A tyrosine on a helix rich in arginine and lysine stands out at this site on the BZIP domain-containing protein from Pleurotus, the target of an 81-residue helical minibinder. All structures here are predicted, and every change in binding is a computational model's assessment of them rather than a measurement.

Target sequence: MGRGRPRLYATPEEKAAANRAKSMRSYYKKRSKLNTNRERRYRAERSKPTILPGATKDTSKMTPLVISTSTSPRRKLISLRVEPTDVAGWMTLVDHTDTDFRLLTGDSTRRLLEFLYKRYTETNHSDTFKDTTIEVQALYKTIKRCEHALLQLCGVAKEFRAAEALGKQIHQALLCLEEVSLYASIGKAEIREAHDAGELIHQSIPY

Starting binder: SAYVIKRILKELLRFYKAKRGTISSYIRSLGSEDADEGAEILSLFSGVDDDDDIAEILDSLDDRSLGILIWYAVWYLESQQ

The predicted pose of the binder on its target:
Amino acid sequence: MGRGRPRLYATPEEKAAANRAKSMRSYYKKRSKLNTNRERRYRAERSKPTILPGATKDTSKMTPLVISTSTSPRRKLISLRVEPTDVAGWMTLVDHTDTDFRLLTGDSTRRLLEFLYKRYTETNHSDTFKDTTIEVQALYKTIKRCEHALLQLCGVAKEFRAAEALGKQIHQALLCLEEVSLYASIGKAEIREAHDAGELIHQSIPY
Amino acid sequence: SAYVIKRILKELLRFYKAKRGTISSYIRSLGSEDADEGAEILSLFSGVDDDDDIAEILDSLDDRSLGILIWYAVWYLESQQ
């Protein structure tokens, strides 16, 4: 067993702590450089001309795993070849998003999460929540676009408030899915303990 | 290894619960270009075998770094299936 250099550090624990501090400083130095480069790439991509709908979909920079798992939200977005330009058009998209979200959740986020939890406990697949999370993320991205457009077109009016209310519901579902996905990634015992204790967010939501 | 990453996530739960909204917003902004930074953050835990040392490292990370760590660790564990 090499204790190599106790003279340099009083104990092996102190040497390990010094090495961790050095690594932490190195990371934050590198992170500042990485964030600057990421910001430059993001701004450069935003300065490019907008490509017309149907010619090329601009999903490459903003697309985590959404495209890799074919879903209904993708098909419904394709049916809207041109992005809406007026309040009525954006409200049609809000209504479609609402319909898709209600169909996906069965009108209850708690019911959806309990169904997925039961499926997780029966299958032990850590990715049980993944496809649903991707679908809800796509709906959330869409409703946030609607909120922004409606606010620009007509300010704080009933149309914006309707989109915002839906956005809050979809956001809550995302938080629930994110939590259970994190617990499931750790292990079945951890999510089961949290569920048995009633500690998961969705367990506090009315049916 | 998957074992070590699960231990890191288990210790991370306290930080996530305390700052969920902020951490969640960072996670939603991440993409494949952030994977190298995720690997860099995970390397900070190299050679650590005590949960108290894991918690100390986590306590030193800001919310964005915690978000990147969660996102990368969950992705990594899923890829091992």

The starting binder covers two regions of the target. Its first two helices lie against a patch of hydrophobic and acidic residues that includes target Glu178, Glu179, Leu182, Tyr183 and Ile186. Its third, fourth and fifth helices meet the basic helix that runs from target Arg20 through Tyr27 to Arg38. Each trial mutates the binder and is compared with the parent sequence, the best design up to that point.

## Trial 1: L13R + R20M + E56S

L13R + R20M + E56S is predicted to weaken binding greatly, and the variant has no reliable pose. In the parent, Leu13 of helix 1 rests on target Leu182, Tyr183 and Ile186, while binder Arg20 and Glu56 form salt bridges with target Glu179 and Arg20, respectively. The mutations put a charge into a hydrophobic contact and remove both ion pairs; any of these changes could be responsible.

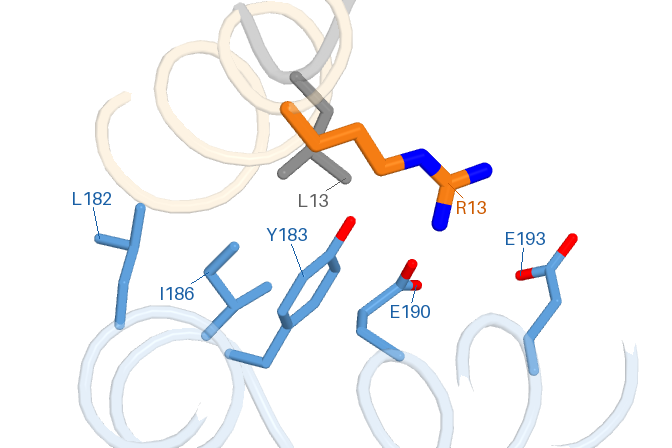
L13R beside target Leu182, Tyr183, Ile186, Glu190 and Glu193, with the old side chain gray, the new one orange and target residues blue. Here and below, any dashes link polar atoms that lie close in one sampled model; the text follows the consensus of the predictions, so the two can differ.

## Trial 2: D34E

With D34E, predicted binding is reduced. Binder Asp34, in helix 3, pairs with target Arg38, whereas the longer glutamate pairs with target Lys61 in a shifted pose. Binder Glu37 and Glu40 gain other contacts but lose, respectively, a hydrogen bond to and packing against target Tyr27, which may explain the cost.

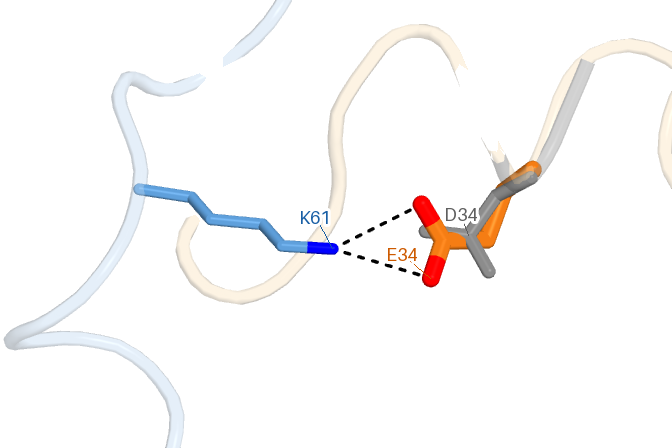
D34E and target Lys61, with the old binder laid onto the new pose.

## Trial 3: Y16W

Y16W is predicted to strengthen binding. Binder Tyr16, in helix 1, lies against target Glu178, Glu179 and Leu182 and hydrogen-bonds to Glu178. Tryptophan gives up that bond but keeps the packing and extends it to target Leu175 and Ile201, so the larger ring probably buries more nonpolar surface. Binder Lys17 also takes over the salt bridge to target Glu179 from binder Arg20. Y16W joins the parent sequence.

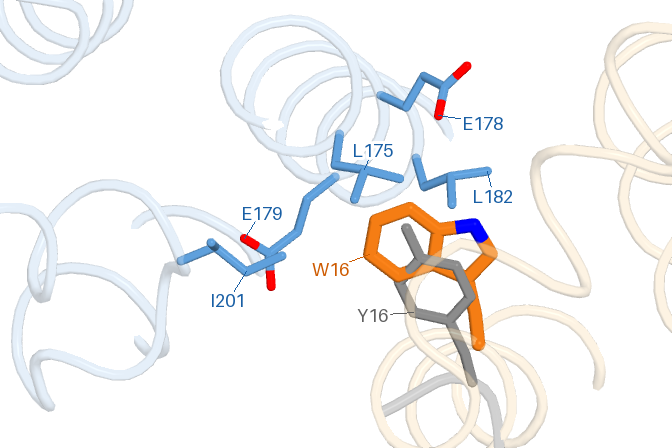
Y16W among target Leu175, Glu178, Glu179, Leu182 and Ile201.

## Trial 4: S25E + I41L + S65E

Predicted binding is sharply reduced by S25E + I41L + S65E. The binder adopts a different pose, in which its residue 41 packs against target Leu34 instead of Tyr27. In helix 5, binder Glu65 forms salt bridges with target Arg31 and Arg38 in place of the serine's hydrogen bond to Tyr27, while binder Glu25 only grazes target Tyr140. The new ion pairs apparently do not repay the move away from the tyrosine.

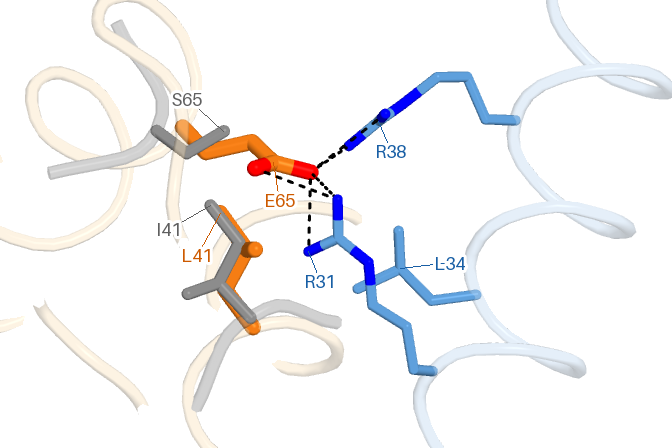
S65E and I41L with target Arg31, Leu34 and Arg38, the old binder laid onto the new pose.

## Trial 5: L13Y + W16R

L13Y + W16R is predicted to weaken binding severely, leaving no dependable placement of the binder. Its Leu13 and Trp16 together cover much of the hydrophobic patch around target Leu182. Tyrosine may be too bulky for the first position, and arginine, despite the nearby target glutamates, is probably a poor substitute for a broad ring at the second. The two effects cannot be separated.

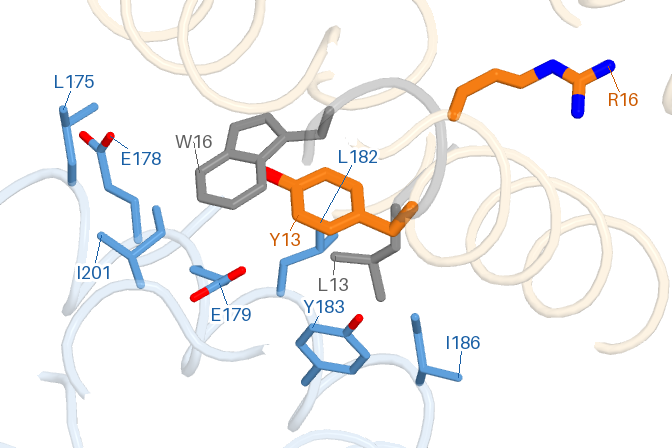
L13Y and W16R with target Leu175, Glu178, Glu179, Leu182, Tyr183, Ile186 and Ile201.

## Trial 6: K10Y

For K10Y alone, predicted binding is greatly reduced. Binder Lys10, in helix 1, both packs against target Glu190 and forms a salt bridge with it; tyrosine retains only the packing. The pose shifts, separating binder Trp16 from target Ile201 and binder Lys17 from target Glu179. The lysine's charge may help hold the helix in position.

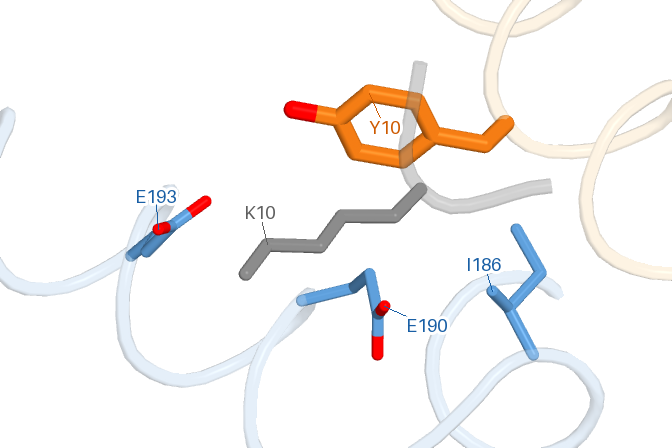
K10Y near target Ile186, Glu190 and Glu193.

## Trial 7: D34E

D34E, now on the parent containing Trp16, is predicted to weaken binding substantially. The aspartate's packing and salt bridge with target Arg38 disappear, and the glutamate finds no lasting partner. As the pose shifts, binder Leu13 leaves target Ile186 and binder Trp16 leaves target Leu175 and Ile201. Even a mutation that conserves charge can thus disturb the far end of the modelled interface.

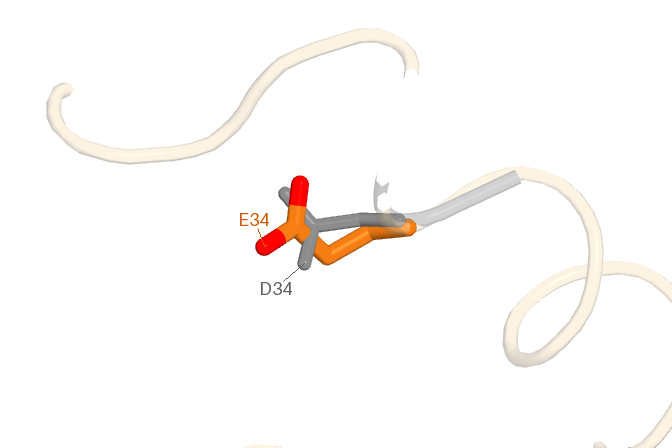
D34E with the old binder laid onto the new pose and no target residue close enough to be drawn.

## Trial 8: R64H

Predicted binding is strongly reduced with R64H. Binder Arg64, in helix 5, sits near the like charges of target Arg31 and Arg38, but it also hydrogen-bonds to target Asn35. The shorter histidine loses that bond and only brushes Arg38, and in the shifted pose binder Trp16 parts from target Leu175, Glu178 and Ile201. Any relief from repulsion seems to be outweighed by these losses.

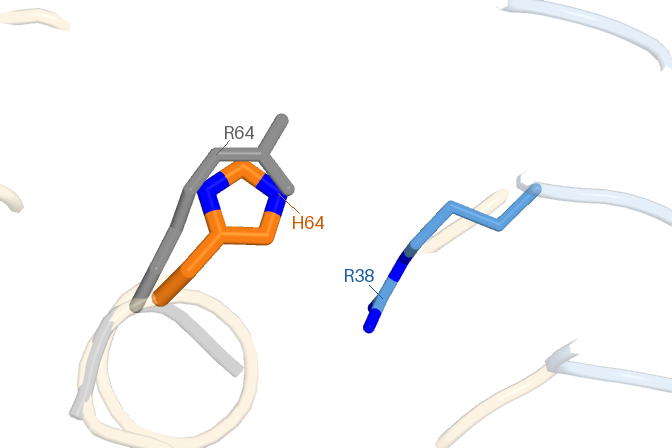
R64H and target Arg38, with the old binder laid onto the new pose.

## Trial 9: G21E + D34E + S60E

G21E + D34E + S60E is predicted to strengthen binding. In helix 2, binder Glu21 packs against target His171, which glycine scarcely reached. In helix 4, binder Glu60 keeps the serine's contact with target Met24 and its backbone hydrogen bond to target Tyr28, while binder Glu34 again loses the aspartate's hold on target Arg38. The pose shifts: binder Lys17 gains a hydrogen bond to target Tyr183, although binder Trp16 loses target Leu175 and Glu178.

Because D34E alone was unfavorable on both earlier parents, the gain probably involves one or both of the other mutations. All three are carried forward.

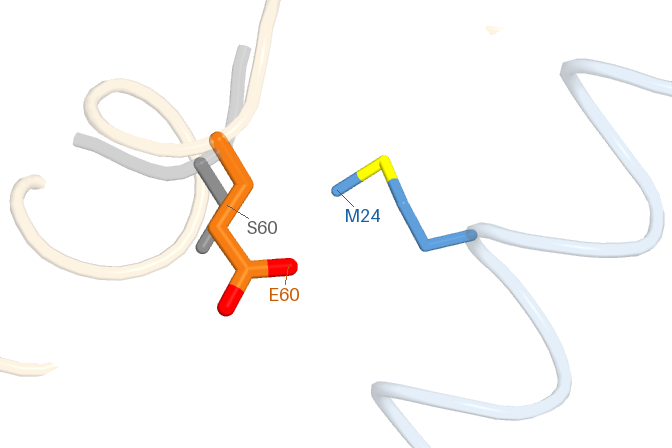
S60E beside target Met24.

## Trial 10: I41V + Y72L

With I41V + Y72L, predicted binding is severely reduced and the pose becomes uncertain. Binder Ile41, in helix 3, packs against target Tyr27, and the smaller valine may leave a gap there. Binder Tyr72, in helix 5, has no persistent target contact, so its replacement could instead act through the binder's own fold.

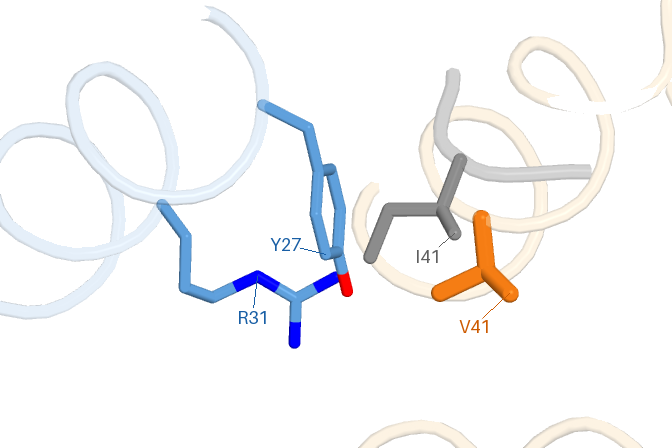
I41V near target Tyr27 and Arg31.

## Trial 11: E21T + E37M + E60I

E21T + E37M + E60I is predicted to weaken binding considerably. Binder Glu37, in helix 3, hydrogen-bonds to target Tyr27 and packs against it and Leu34; methionine lies against target Arg38 instead. Binder Thr21 has little contact with target His171, and the shifted pose takes binder Glu40 off target Tyr27 and Lys30. Binder Ile60 adds packing on Tyr27, but this apparently cannot make up for the lost contacts.

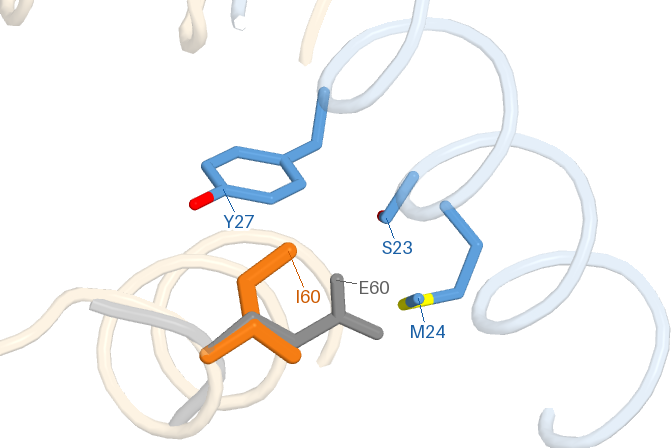
E60I with target Ser23, Met24 and Tyr27, the old binder laid onto the new pose.

## Trial 12: S65E

S65E on its own is predicted to weaken binding by a large margin. Binder Ser65 lies against target Tyr27 and hydrogen-bonds to it and to Arg31. As in trial 4, glutamate trades the tyrosine for salt bridges with target Arg31 and Arg38, and the binder moves, here pulling its Trp16 from target Ile201 and its Lys17 from target Glu179. A small hydroxyl side chain appears to fit this position better than a longer, charged one.

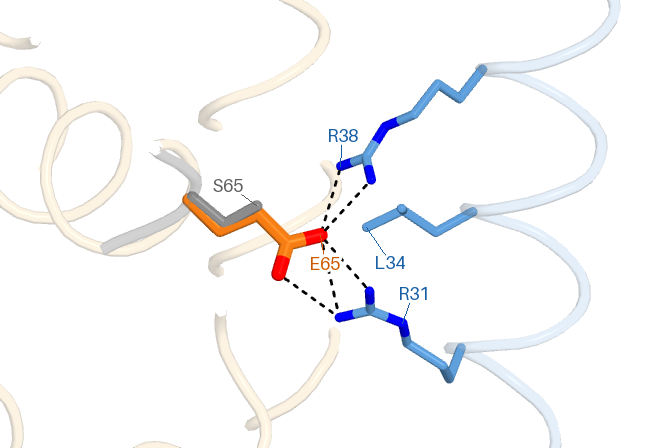
S65E with target Arg31, Leu34 and Arg38, the old binder laid onto the new pose.

## Trial 13: E21Q + D36G + E37R

Predicted binding is greatly reduced by E21Q + D36G + E37R, and the binder takes up a different pose. Its Arg37 lacks the glutamate's contacts with target Tyr27 and Leu34 and only skims Tyr28, plausibly because a positive charge is repelled by this basic helix. Binder Gln21 retains little contact with target His171. Binder Asp36 contributed little directly, but glycine in its place may destabilize helix 3.

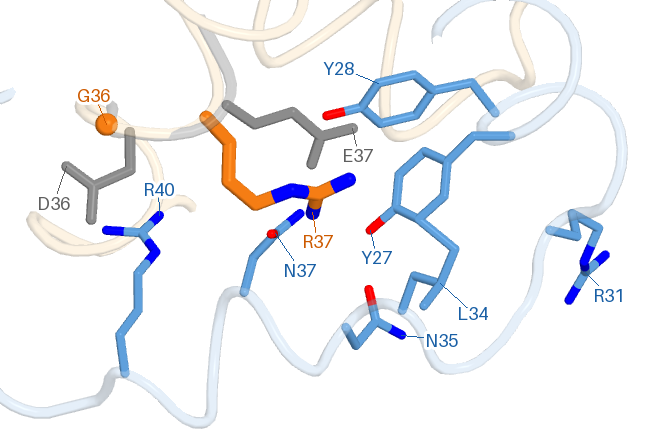
E37R and D36G near target Tyr27, Tyr28, Arg31, Leu34, Asn35, Asn37 and Arg40.

## Trial 14: L9M + K10F + E37W

L9M + K10F + E37W is predicted to weaken binding drastically, with no trustworthy pose. The mutations alter both regions at once: binder Leu9 and Lys10 normally contact target Ile186 and Glu190, respectively, and binder Glu37 bonds to target Tyr27. Aromatic rings in place of the two charged residues could be at fault, but no single cause is isolated.

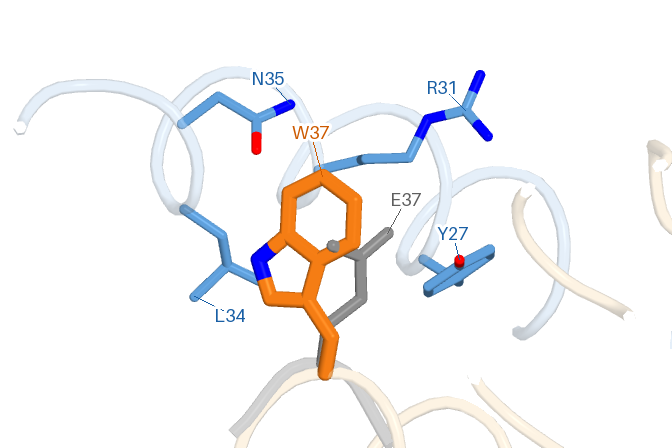
E37W near target Tyr27, Arg31, Leu34 and Asn35, with the variant laid onto the earlier design's pose.

## Trial 15: L13I + W75Q

With L13I + W75Q, predicted binding is improved. Binder Ile13 stays hydrophobic and keeps target Leu182 and Tyr183, though not Ile186. In helix 5, binder Gln75 gives up the tryptophan's packing against target Leu52 and Met62. The pose shifts and binder Trp16 regains target Leu175, which may help, but the contacts, mostly losses, do not clearly explain the gain. Both mutations enter the parent sequence.

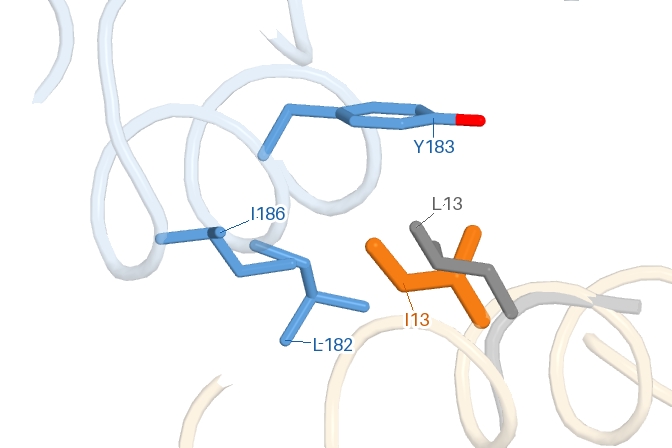
L13I against target Leu182, Tyr183 and Ile186.

## Trial 16: K10Y + E33D

K10Y + E33D is predicted to weaken binding. Binder Tyr10 adds target Ile186 to the lysine's contact with Glu190, and binder Asp33, in helix 3, gains a backbone hydrogen bond with target Arg38. These added contacts do not explain the result. Losing the positive charge near Glu190 would fit trial 6, although this parent shows no salt bridge there.

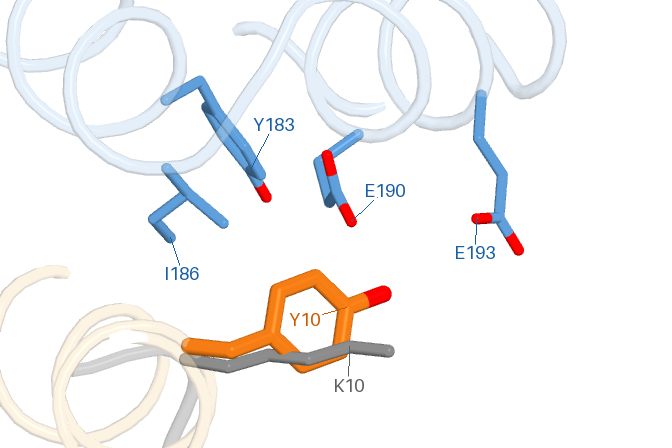
K10Y near target Tyr183, Ile186, Glu190 and Glu193.

## Trial 17: L9F + D53S + E56I

Predicted binding is reduced with L9F + D53S + E56I. Binder Phe9 reaches target Leu182 as well as the Ile186 that leucine contacts. Helix 4, however, loses two negative charges near target Arg20, including the salt bridge from binder Glu56. That electrostatic loss may outweigh the extra packing, although phenylalanine is not tested alone.

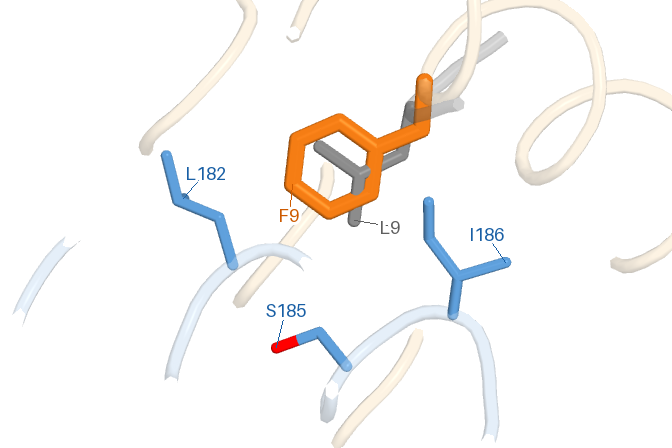
L9F beside target Leu182, Ser185 and Ile186.

## Trial 18: L9D + L77M

L9D + L77M is predicted to weaken binding severely, and the binder cannot be placed with confidence. Aspartate brings a charge to the spot where binder Leu9 covers target Ile186. This seems a likelier cause than the mild change at binder Leu77, which rests on target Ser185 from helix 5, but neither is isolated.

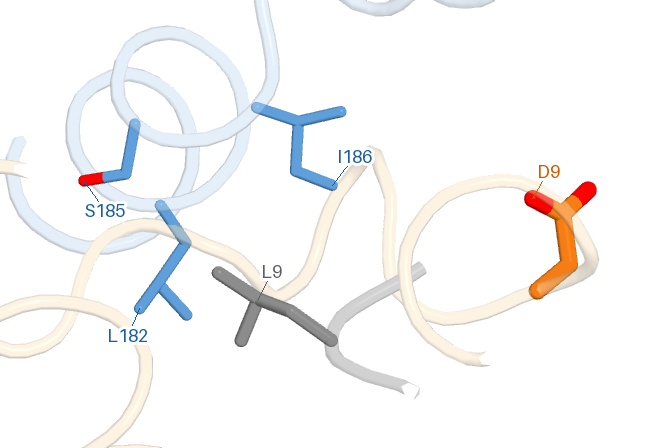
L9D near target Leu182, Ser185 and Ile186, with the variant laid onto the earlier design's pose.

## The final design

The best design comes from trial 15 and carries L13I + Y16W + G21E + D34E + S60E + W75Q. Its predicted binding is greatly improved over the start, and its interface is modelled with confidence.

Final binder: SAYVIKRILKELIRFWKAKRETISSYIRSLGSEEADEGAEILSLFSGVDDDDDIAEILDELDDRSLGILIWYAVQYLESQQ

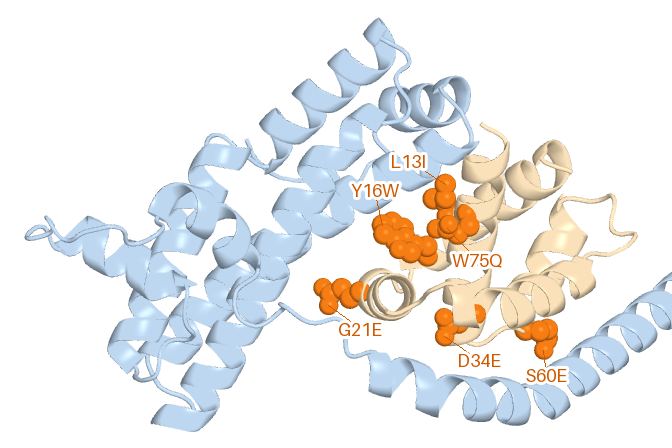
The final complex, with the target pale blue, the binder pale orange and side chains that differ from the start as orange spheres.

## What the predictions favor

Against the patch around target Leu182, the predictions favor hydrophobic side chains on helix 1: leucine at binder position 9, isoleucine or leucine at 13, and tryptophan at 16, the only mutation that improves predicted binding when tested alone. Positive residues suit the acidic rim, with binder Lys10 near target Glu190 and binder Lys17 paired with target Glu179. Glutamate at binder position 21 adds contact with target His171, though its benefit is not isolated.

On the basic helix, the predictions favor keeping target Tyr27 surrounded, with hydrogen bonds from binder Glu37 and Ser65 and packing from binder Glu40 and Ile41. Binder Glu56 pairs with target Arg20, and binder Arg64 is preferred to histidine despite its positive neighbors, possibly for its bond to target Asn35.

The predictions disfavor tyrosine at binder position 10, glutamate at 65 and D34E on its own. Every variant that puts a charge at binder position 9, 13 or 16, or replaces binder Glu37, also fares much worse, though always alongside other mutations. Above all, a design should avoid gaining a salt bridge at the price of displacing the binder from target Tyr27 or the hydrophobic patch.